Biochemist: The site features an arginine on a target helix, right beside a hydrophobic patch. The target is the biotin carboxyl carrier protein of acetyl-CoA carboxylase from the Terrabacteria group, and the design is an 80-residue minibinder.

The target sequence is: MNQKQEREVRDVTKTDYLNQVLQLMERFTESEMTGLQLEVDGLKLNLKKEVKEIVQNIASTPMVQPVIEVSPVSQTQVMTTAPIETTLPKEQTNIQEVKAPLVGTFYGSNAPGAKAFVSVGDQVKKGQPLCIIEAMKVMNEIESPCDGIIKEIKVTNEEAIGYDQVLMLIEV

The starting binder is: KLRVLRLLIRLMDEAEAVRRAVARRIRGLSPEERRRIMRNVTKYLYSMIVYELQENTPPSVLRYLEITFIKGIVRQPPPP

Computed backbone of the complex, before any changes:
Amino acid sequence: MNQKQEREVRDVTKTDYLNQVLQLMERFTESEMTGLQLEVDGLKLNLKKEVKEIVQNIASTPMVQPVIEVSPVSQTQVMTTAPIETTLPKEQTNIQEVKAPLVGTFYGSNAPGAKAFVSVGDQVKKGQPLCIIEAMKVMNEIESPCDGIIKEIKVTNEEAIGYDQVLMLIEV
Amino acid sequence: KLRVLRLLIRLMDEAEAVRRAVARRIRGLSPEERRRIMRNVTKYLYSMIVYELQENTPPSVLRYLEITFIKGIVRQPPPP
Repeated sequence: MNQKQEREVRDVTKTDYLNQVLQLMERFTESEMTGLQLEVDGLKLNLKKEVKEIVQNIASTPMVQPVIEVSPVSQTQVMTTAPIETTLPKEQTNIQEVKAPLVGTFYGSNAPGAKAFVSVGDQVKKGQPLCIIEAMKVMNEIESPCDGIIKEIKVTNEEAIGYDQVLMLIEV
Repeated sequence: KLRVLRLLIRLMDEAEAVRRAVARRIRGLSPEERRRIMRNVTKYLYSMIVYELQENTPPSVLRYLEITFIKGIVRQPPPP
């Protein structure tokens, strides 16, 4: 296997290159990544990790449809949202808090000077973009978790945001 | 090309170290909350890998970078 590597200069460079590729593969395998595609100056890597479908994929998909008429069927979504929301602001209708999923800078619009995504009193739909949180020049679009009306925006444009900080309130 | 791989490996090591530190600090939270936090932290850290690699590598050298994980995809931002 090393017979072809007779030239020490070429062997050293090739060995160092292979070591780095192997280290990258180890890191990828140990990481939470399921795919890594990289193209660097003549090197193409396309790493994929098989998803552990045995446990999650089979159980999560097929059961929803047949129990439509059961009405209280939505066990997967209700357990997480309902308990947390309903315990605190019971007095005042359903208020959904929109929290920052990461540390960064809050932007209410696509770009400096652009129109805001939403304003207080606007009606929003589930999945509608509400704001962007920029962390070190990577922009993360934050979508509404539900349909509702923007009741309050607790942060201002370009404000530094902490993890889990409440950004705005949506009245459901 | 060797510098890019070395940087990527270092960034991945740093991200994993941060993920472990966060996981350790939130052990007192419910399993549901821990999963939510770890998902968000992972997205952030993988976004930082893409950003740092792009900032330290010319586009002529780094032609494509995409990281996929169970809860999302992070790729090179669109060109300005």

How do they meet?

Structural biologist: The binder's first helix lies against that target helix, with binder Asp13 forming a salt bridge to the arginine, Arg27. Its second helix reaches target Pro101, and its first strand pairs with the target strand from Thr34 to Glu39. All structures and binding effects here are computed, not measured. Each candidate is compared with the parent, the best design so far.

Biochemist: Would the binder's Lys1→Ser variant bind more weakly than the parent, or more strongly?

Structural biologist: More strongly, the prediction says. At the binder's N-terminus, Lys1 rests against target Tyr17, whereas serine only grazes Tyr17, Val40 and Asp41. The pose shifts, so the smaller residue may let the binder settle better. This candidate becomes the parent.

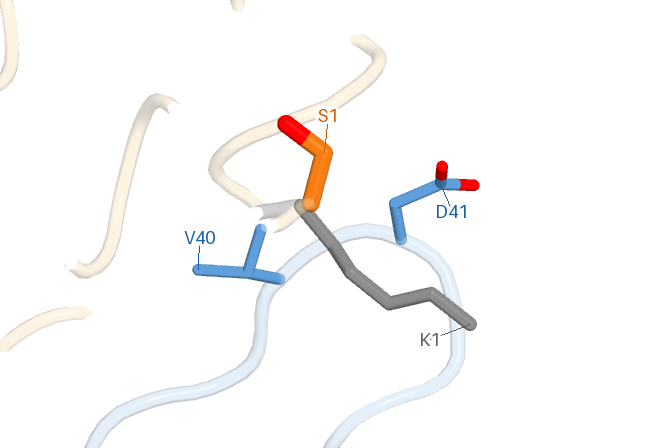
Lys1→Ser near target Val40 and Asp41, with the old side chain gray, the new one orange and target residues blue. The close-ups each come from a single predicted structure, whose polar contacts are dashed; the description keeps to bonds found in a majority of the models.

Biochemist: Is Met12→Glu expected to enhance affinity or reduce it?

Structural biologist: It is expected to reduce it sharply. Met12, in the first helix, nestles among target Leu24, Arg27, Phe28 and Met33. With glutamate, no reliable bound arrangement emerges. Burying a charge in this largely oily patch probably costs more than the nearby arginine can repay.

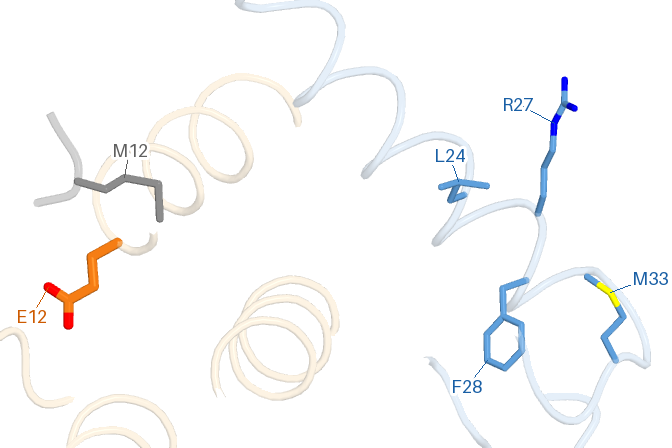
Met12→Glu with target Leu24, Arg27, Phe28 and Met33.

Biochemist: Does Ile73→Thr sacrifice binding strength?

Structural biologist: No, predicted strength is preserved. At this position in the binder's second strand, neither isoleucine nor the more polar threonine keeps a consistent contact with the target. With nothing gained, the parent stays.

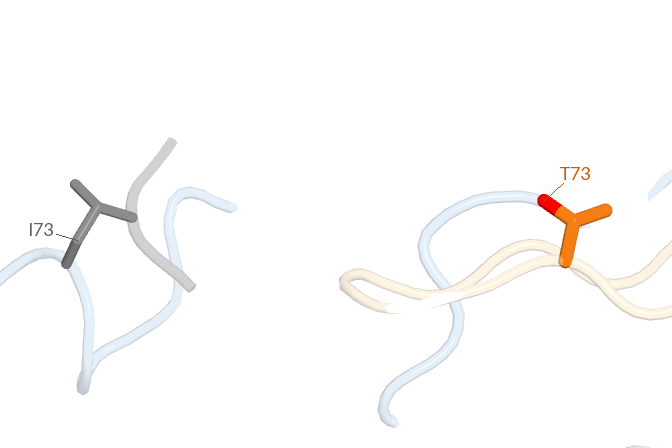
Ile73→Thr, with no target residue close enough to draw.

Biochemist: Summarise the binding consequence of Ile73→Ala.

Structural biologist: Essentially unaltered binding, as modelled. The pose moves, but alanine, like isoleucine, finds no lasting partner on the target. Together with threonine, this suggests that side-chain bulk here matters little in this parent. Ile73 stays.

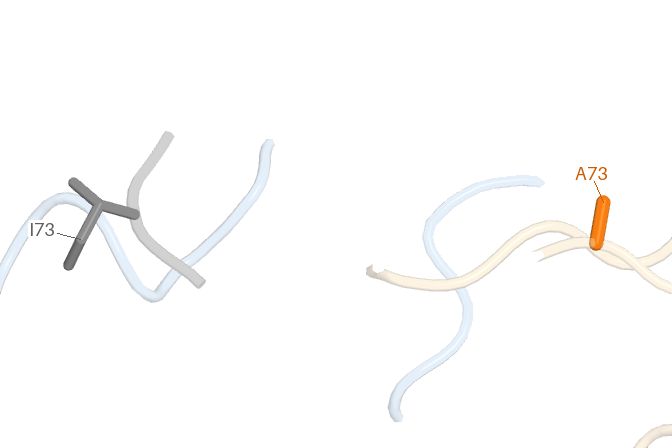
Ile73→Ala, with no target residue within drawing range.

Biochemist: Is binding worse or better with Pro79→Ile?

Structural biologist: Neither; it is predicted to be about the same. In the binder's C-terminal tail, neither residue engages the target steadily. The binder repositions and its Tyr44 picks up a contact with target Ala135, but without a clear benefit, so the change is dropped.

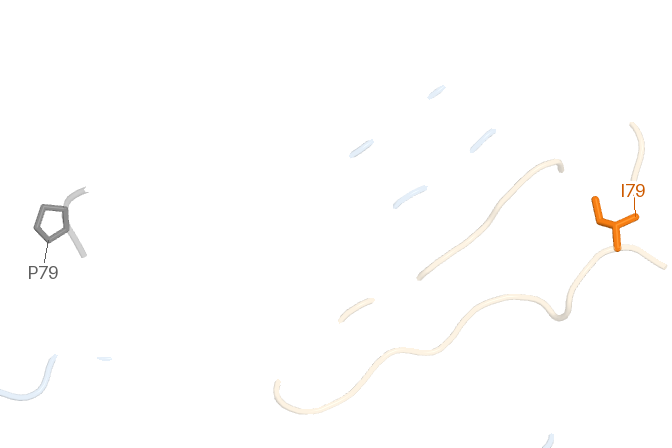
Pro79→Ile, with no target residue near enough to show.

Biochemist: What's Gln76→Arg likely to do to binding?

Structural biologist: Likely nothing, going by the prediction. Glutamine in this tail position has no stable target contact, and neither does arginine, although the pose shifts. The added positive charge apparently finds no partner, and the parent stands.

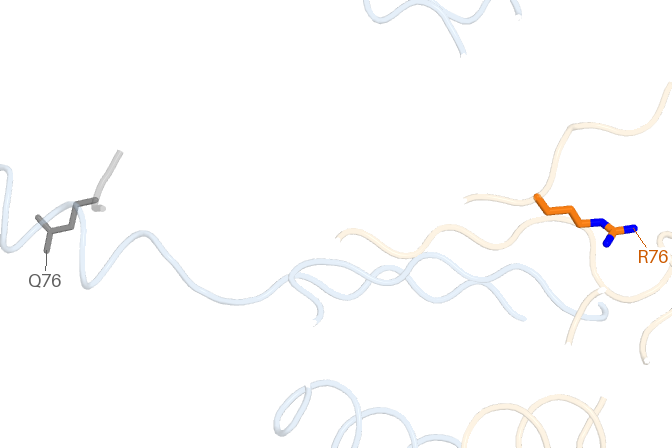
Gln76→Arg, with no target residue close enough to appear.

Biochemist: Would the Leu2→Ile candidate bind more weakly or more strongly than the parent?

Structural biologist: Probably neither; they are computed to be roughly equal. At the start of the first helix, both side chains lie against target Asp16, Tyr17 and Gln20. The two isomers seem to offer equivalent hydrophobic surface despite their different branching. Leu2 remains.

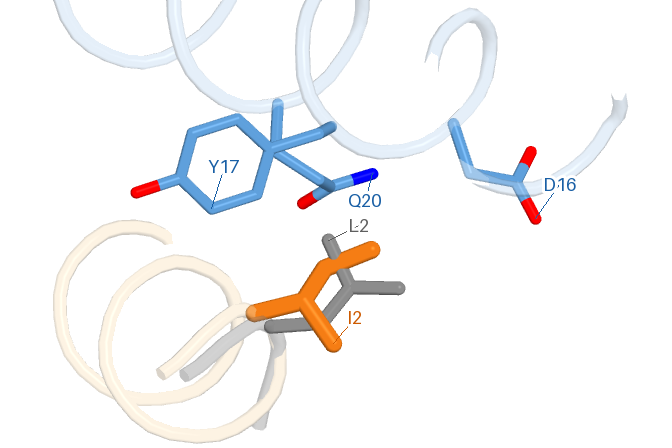
Leu2→Ile with target Asp16, Tyr17 and Gln20.

Biochemist: Should we expect Pro77→Ile to raise affinity or lower it?

Structural biologist: It is expected to lower it greatly. Pro77, in the tail, has no persistent target contact in this parent, yet the isoleucine candidate cannot be placed on the target with confidence. The contacts don't explain that. Proline restricts the backbone and might help organise the tail, but this is conjecture.

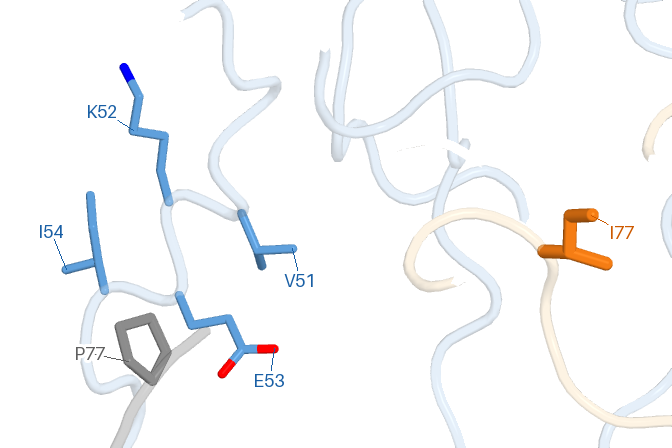
Pro77→Ile with target Val51, Lys52, Glu53 and Ile54.

Biochemist: Does Glu66→Met sacrifice binding strength?

Structural biologist: Yes, a great deal of predicted strength is lost. Glu66, in the first strand, hydrogen-bonds backbone to backbone with target Gln37, while the methionine candidate has no dependable pose. Methionine could in principle make the same backbone bond, so that contact alone doesn't account for the loss. The parent keeps glutamate.

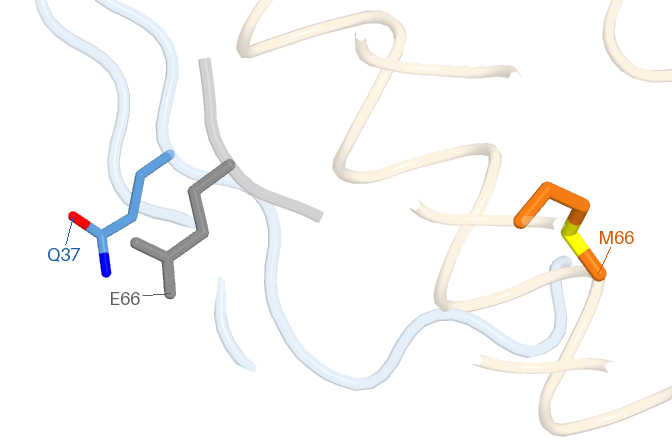
Glu66→Met with target Gln37.

Biochemist: Sum up what Lys71→Gly means for binding.

Structural biologist: Enhanced binding, by prediction. Lys71, in the loop between the binder's strands, has no steady hold on the target, and glycine merely brushes target Glu143. The gains lie elsewhere: binder Lys43 meets target Pro101, binder Gln54 hydrogen-bonds to the backbone of target Lys137, and binder Glu66 adds a hydrogen bond to target Gln37. Glycine allows backbone angles that other residues disfavor, which may ease the fit. The change is carried forward with Ser1.

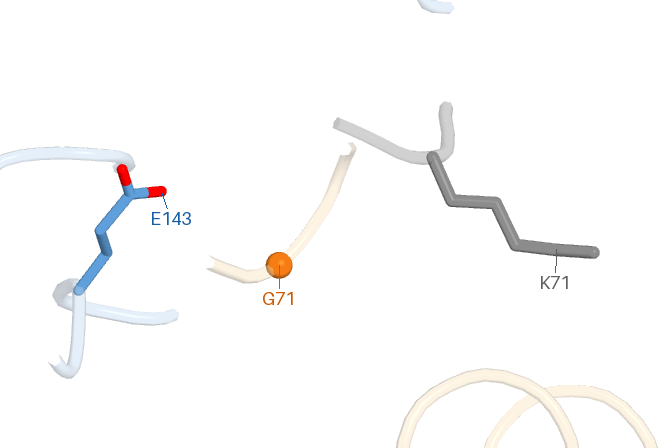
Lys71→Gly with target Glu143.

Biochemist: Is binding worse or better with Arg63→Val?

Structural biologist: Neither; modelled binding hardly changes. In the first strand, Arg63 lies against target Glu39 and pairs with its backbone, while valine leans on target Val40 instead. The backbone bond to target Asp41 passes from binder Val61 to Leu62. Binder Met12 and Leu65 gain contact with target Leu36, but the Glu66 side chain lets go of target Gln37. These trades appear to cancel, so Arg63 stays.

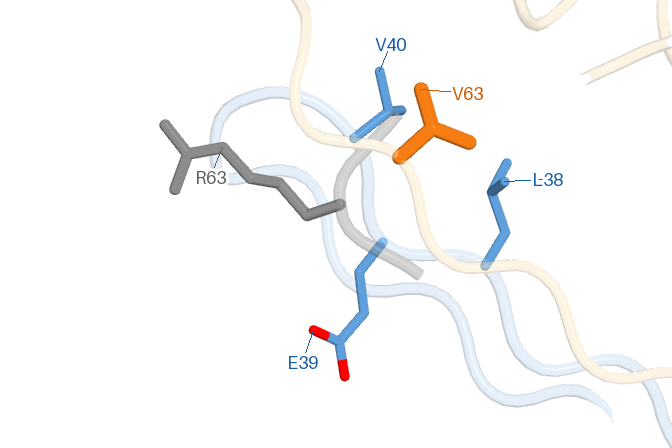
Arg63→Val with target Leu38, Glu39 and Val40.

Biochemist: What's Lys43→Met likely to do to binding?

Structural biologist: Likely enhance it, and by a large predicted margin. Lys43, in the binder's second helix, sits against target Pro101 and Asn140 and hydrogen-bonds to the backbone of Glu141. Methionine gives up that bond, keeps the packing and also reaches target Ile142. Binder Asn40 gains contact with Pro101 too.

A flexible, uncharged side chain plausibly suits the nonpolar proline and isoleucine better. The gain comes even though binder Arg19 loses its salt bridge with target Glu32, and binder Phe69 its backbone hydrogen bond to target Thr34. This is the new parent.

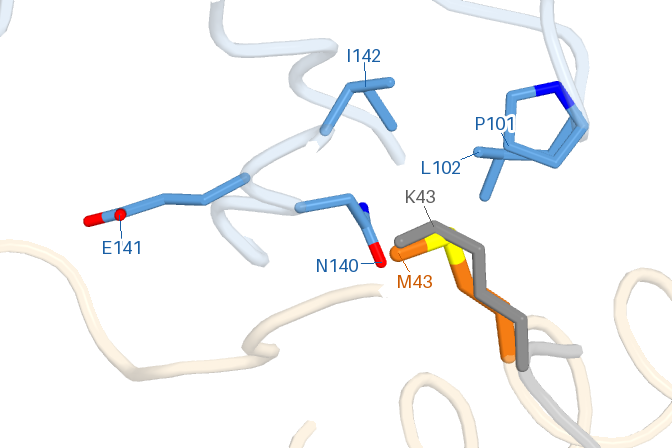
Lys43→Met with target Pro101, Leu102, Asn140, Glu141 and Ile142.

Biochemist: Would Arg6→Ala make a weaker binder than the parent, or a stronger one?

Structural biologist: Probably neither; the predictions are about level. Arg6, in the first helix, rests on target Gln20, which alanine scarcely reaches. That contact seems to contribute little, and the parent is retained.

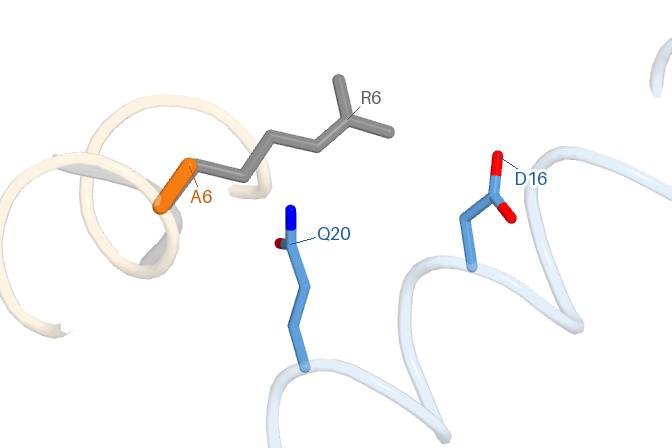
Arg6→Ala with target Asp16 and Gln20.

Biochemist: Is Glu66→Ile expected to be affinity-enhancing or affinity-reducing?

Structural biologist: It is expected to be neither. Isoleucine keeps the backbone pairing and packing with target Gln37 but loses the side-chain hydrogen bond. Elsewhere, binder Arg19 regains its salt bridge to target Glu32, binder Val61 and Tyr64 settle against target Asp41 and Leu38 respectively, and binder Val74 leaves target Asn140.

So the charge seems dispensable here. Isoleucine's beta-branching favors strands, which might explain why it fares differently from methionine, though the parents differ too. Glu66 stays.

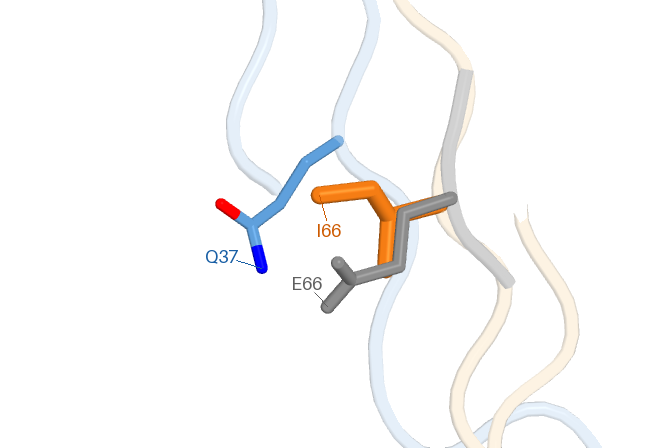
Glu66→Ile with target Gln37.

Biochemist: Does Leu8→Glu sacrifice binding strength?

Structural biologist: Yes, computed strength falls steeply. Leu8, in the first helix, presses against target Leu24, while glutamate holds no steady contact. The pose shifts, binder Ile9 and Met12 lose their packing with target Gln20 and Leu24 respectively, and binder Tyr46 loses its hydrogen bond to the backbone of target Met33. As at position 12, a charge probably disrupts the hydrophobic face. Leucine is kept.

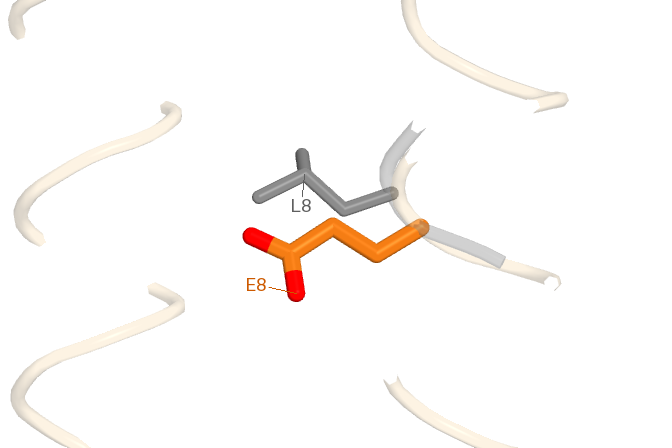
Leu8→Glu, with no target residue close enough to draw.

Biochemist: Summarise the binding consequence of Arg75→Asn.

Structural biologist: Greatly reduced binding, as predicted. Arg75, in the second strand, hydrogen-bonds to target Asn110, lies along Met139 and forms a salt bridge with Glu141. Its backbone also pairs with Met139, and only that pairing survives with asparagine. The short, neutral side chain presumably lacks the reach and charge to do the rest, so Arg75 stays.

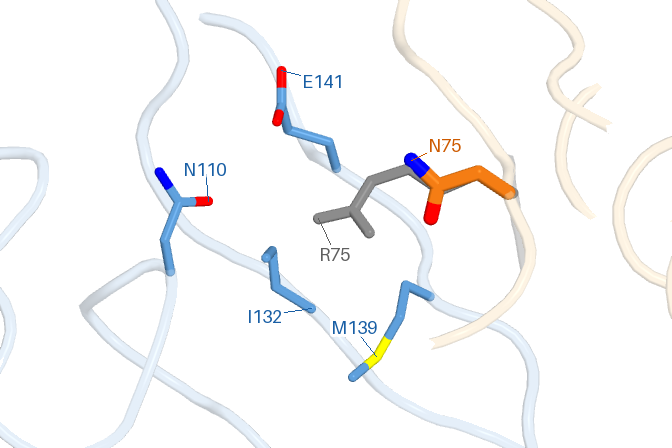
Arg75→Asn with target Asn110, Ile132, Met139 and Glu141.

Biochemist: Which design comes out best overall?

Structural biologist: The one carrying Lys1→Ser, Lys71→Gly and Lys43→Met. Its predicted binding is far better than the starting design's, and its interface is modelled with confidence.

Its sequence is: SLRVLRLLIRLMDEAEAVRRAVARRIRGLSPEERRRIMRNVTMYLYSMIVYELQENTPPSVLRYLEITFIGGIVRQPPPP

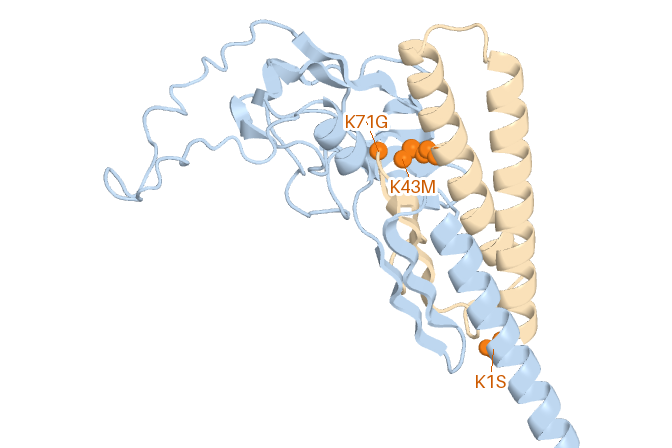
The final complex, with the target pale blue, the binder pale orange and the side chains that differ from the start as orange spheres.

Biochemist: So what does this target want from a binder?

Structural biologist: The predictions favor a hydrophobic face on the first helix, with binder Leu5, Leu8, Ile9 and Met12 covering the patch around target Tyr17, Leu24 and Phe28, and binder Asp13 pairing with target Arg27. On the second helix, they favor methionine over lysine at position 43, against target Pro101 and Ile142.

They also favor backbone pairing along both binder strands, the first with target Thr34 to Glu39 and the second with target Met139 and Glu141. There, binder position 75 does better with long, positively charged arginine than with asparagine. Small residues are preferred to lysine at binder positions 1 and 71, while positions 2, 6, 63, 73, 76 and 79 tolerate the changes tried.

The predictions argue against glutamate at binder positions 8 and 12, methionine at 66 and shortening Arg75. They also favor keeping binder Pro77, which lies against target Met139 in the final design.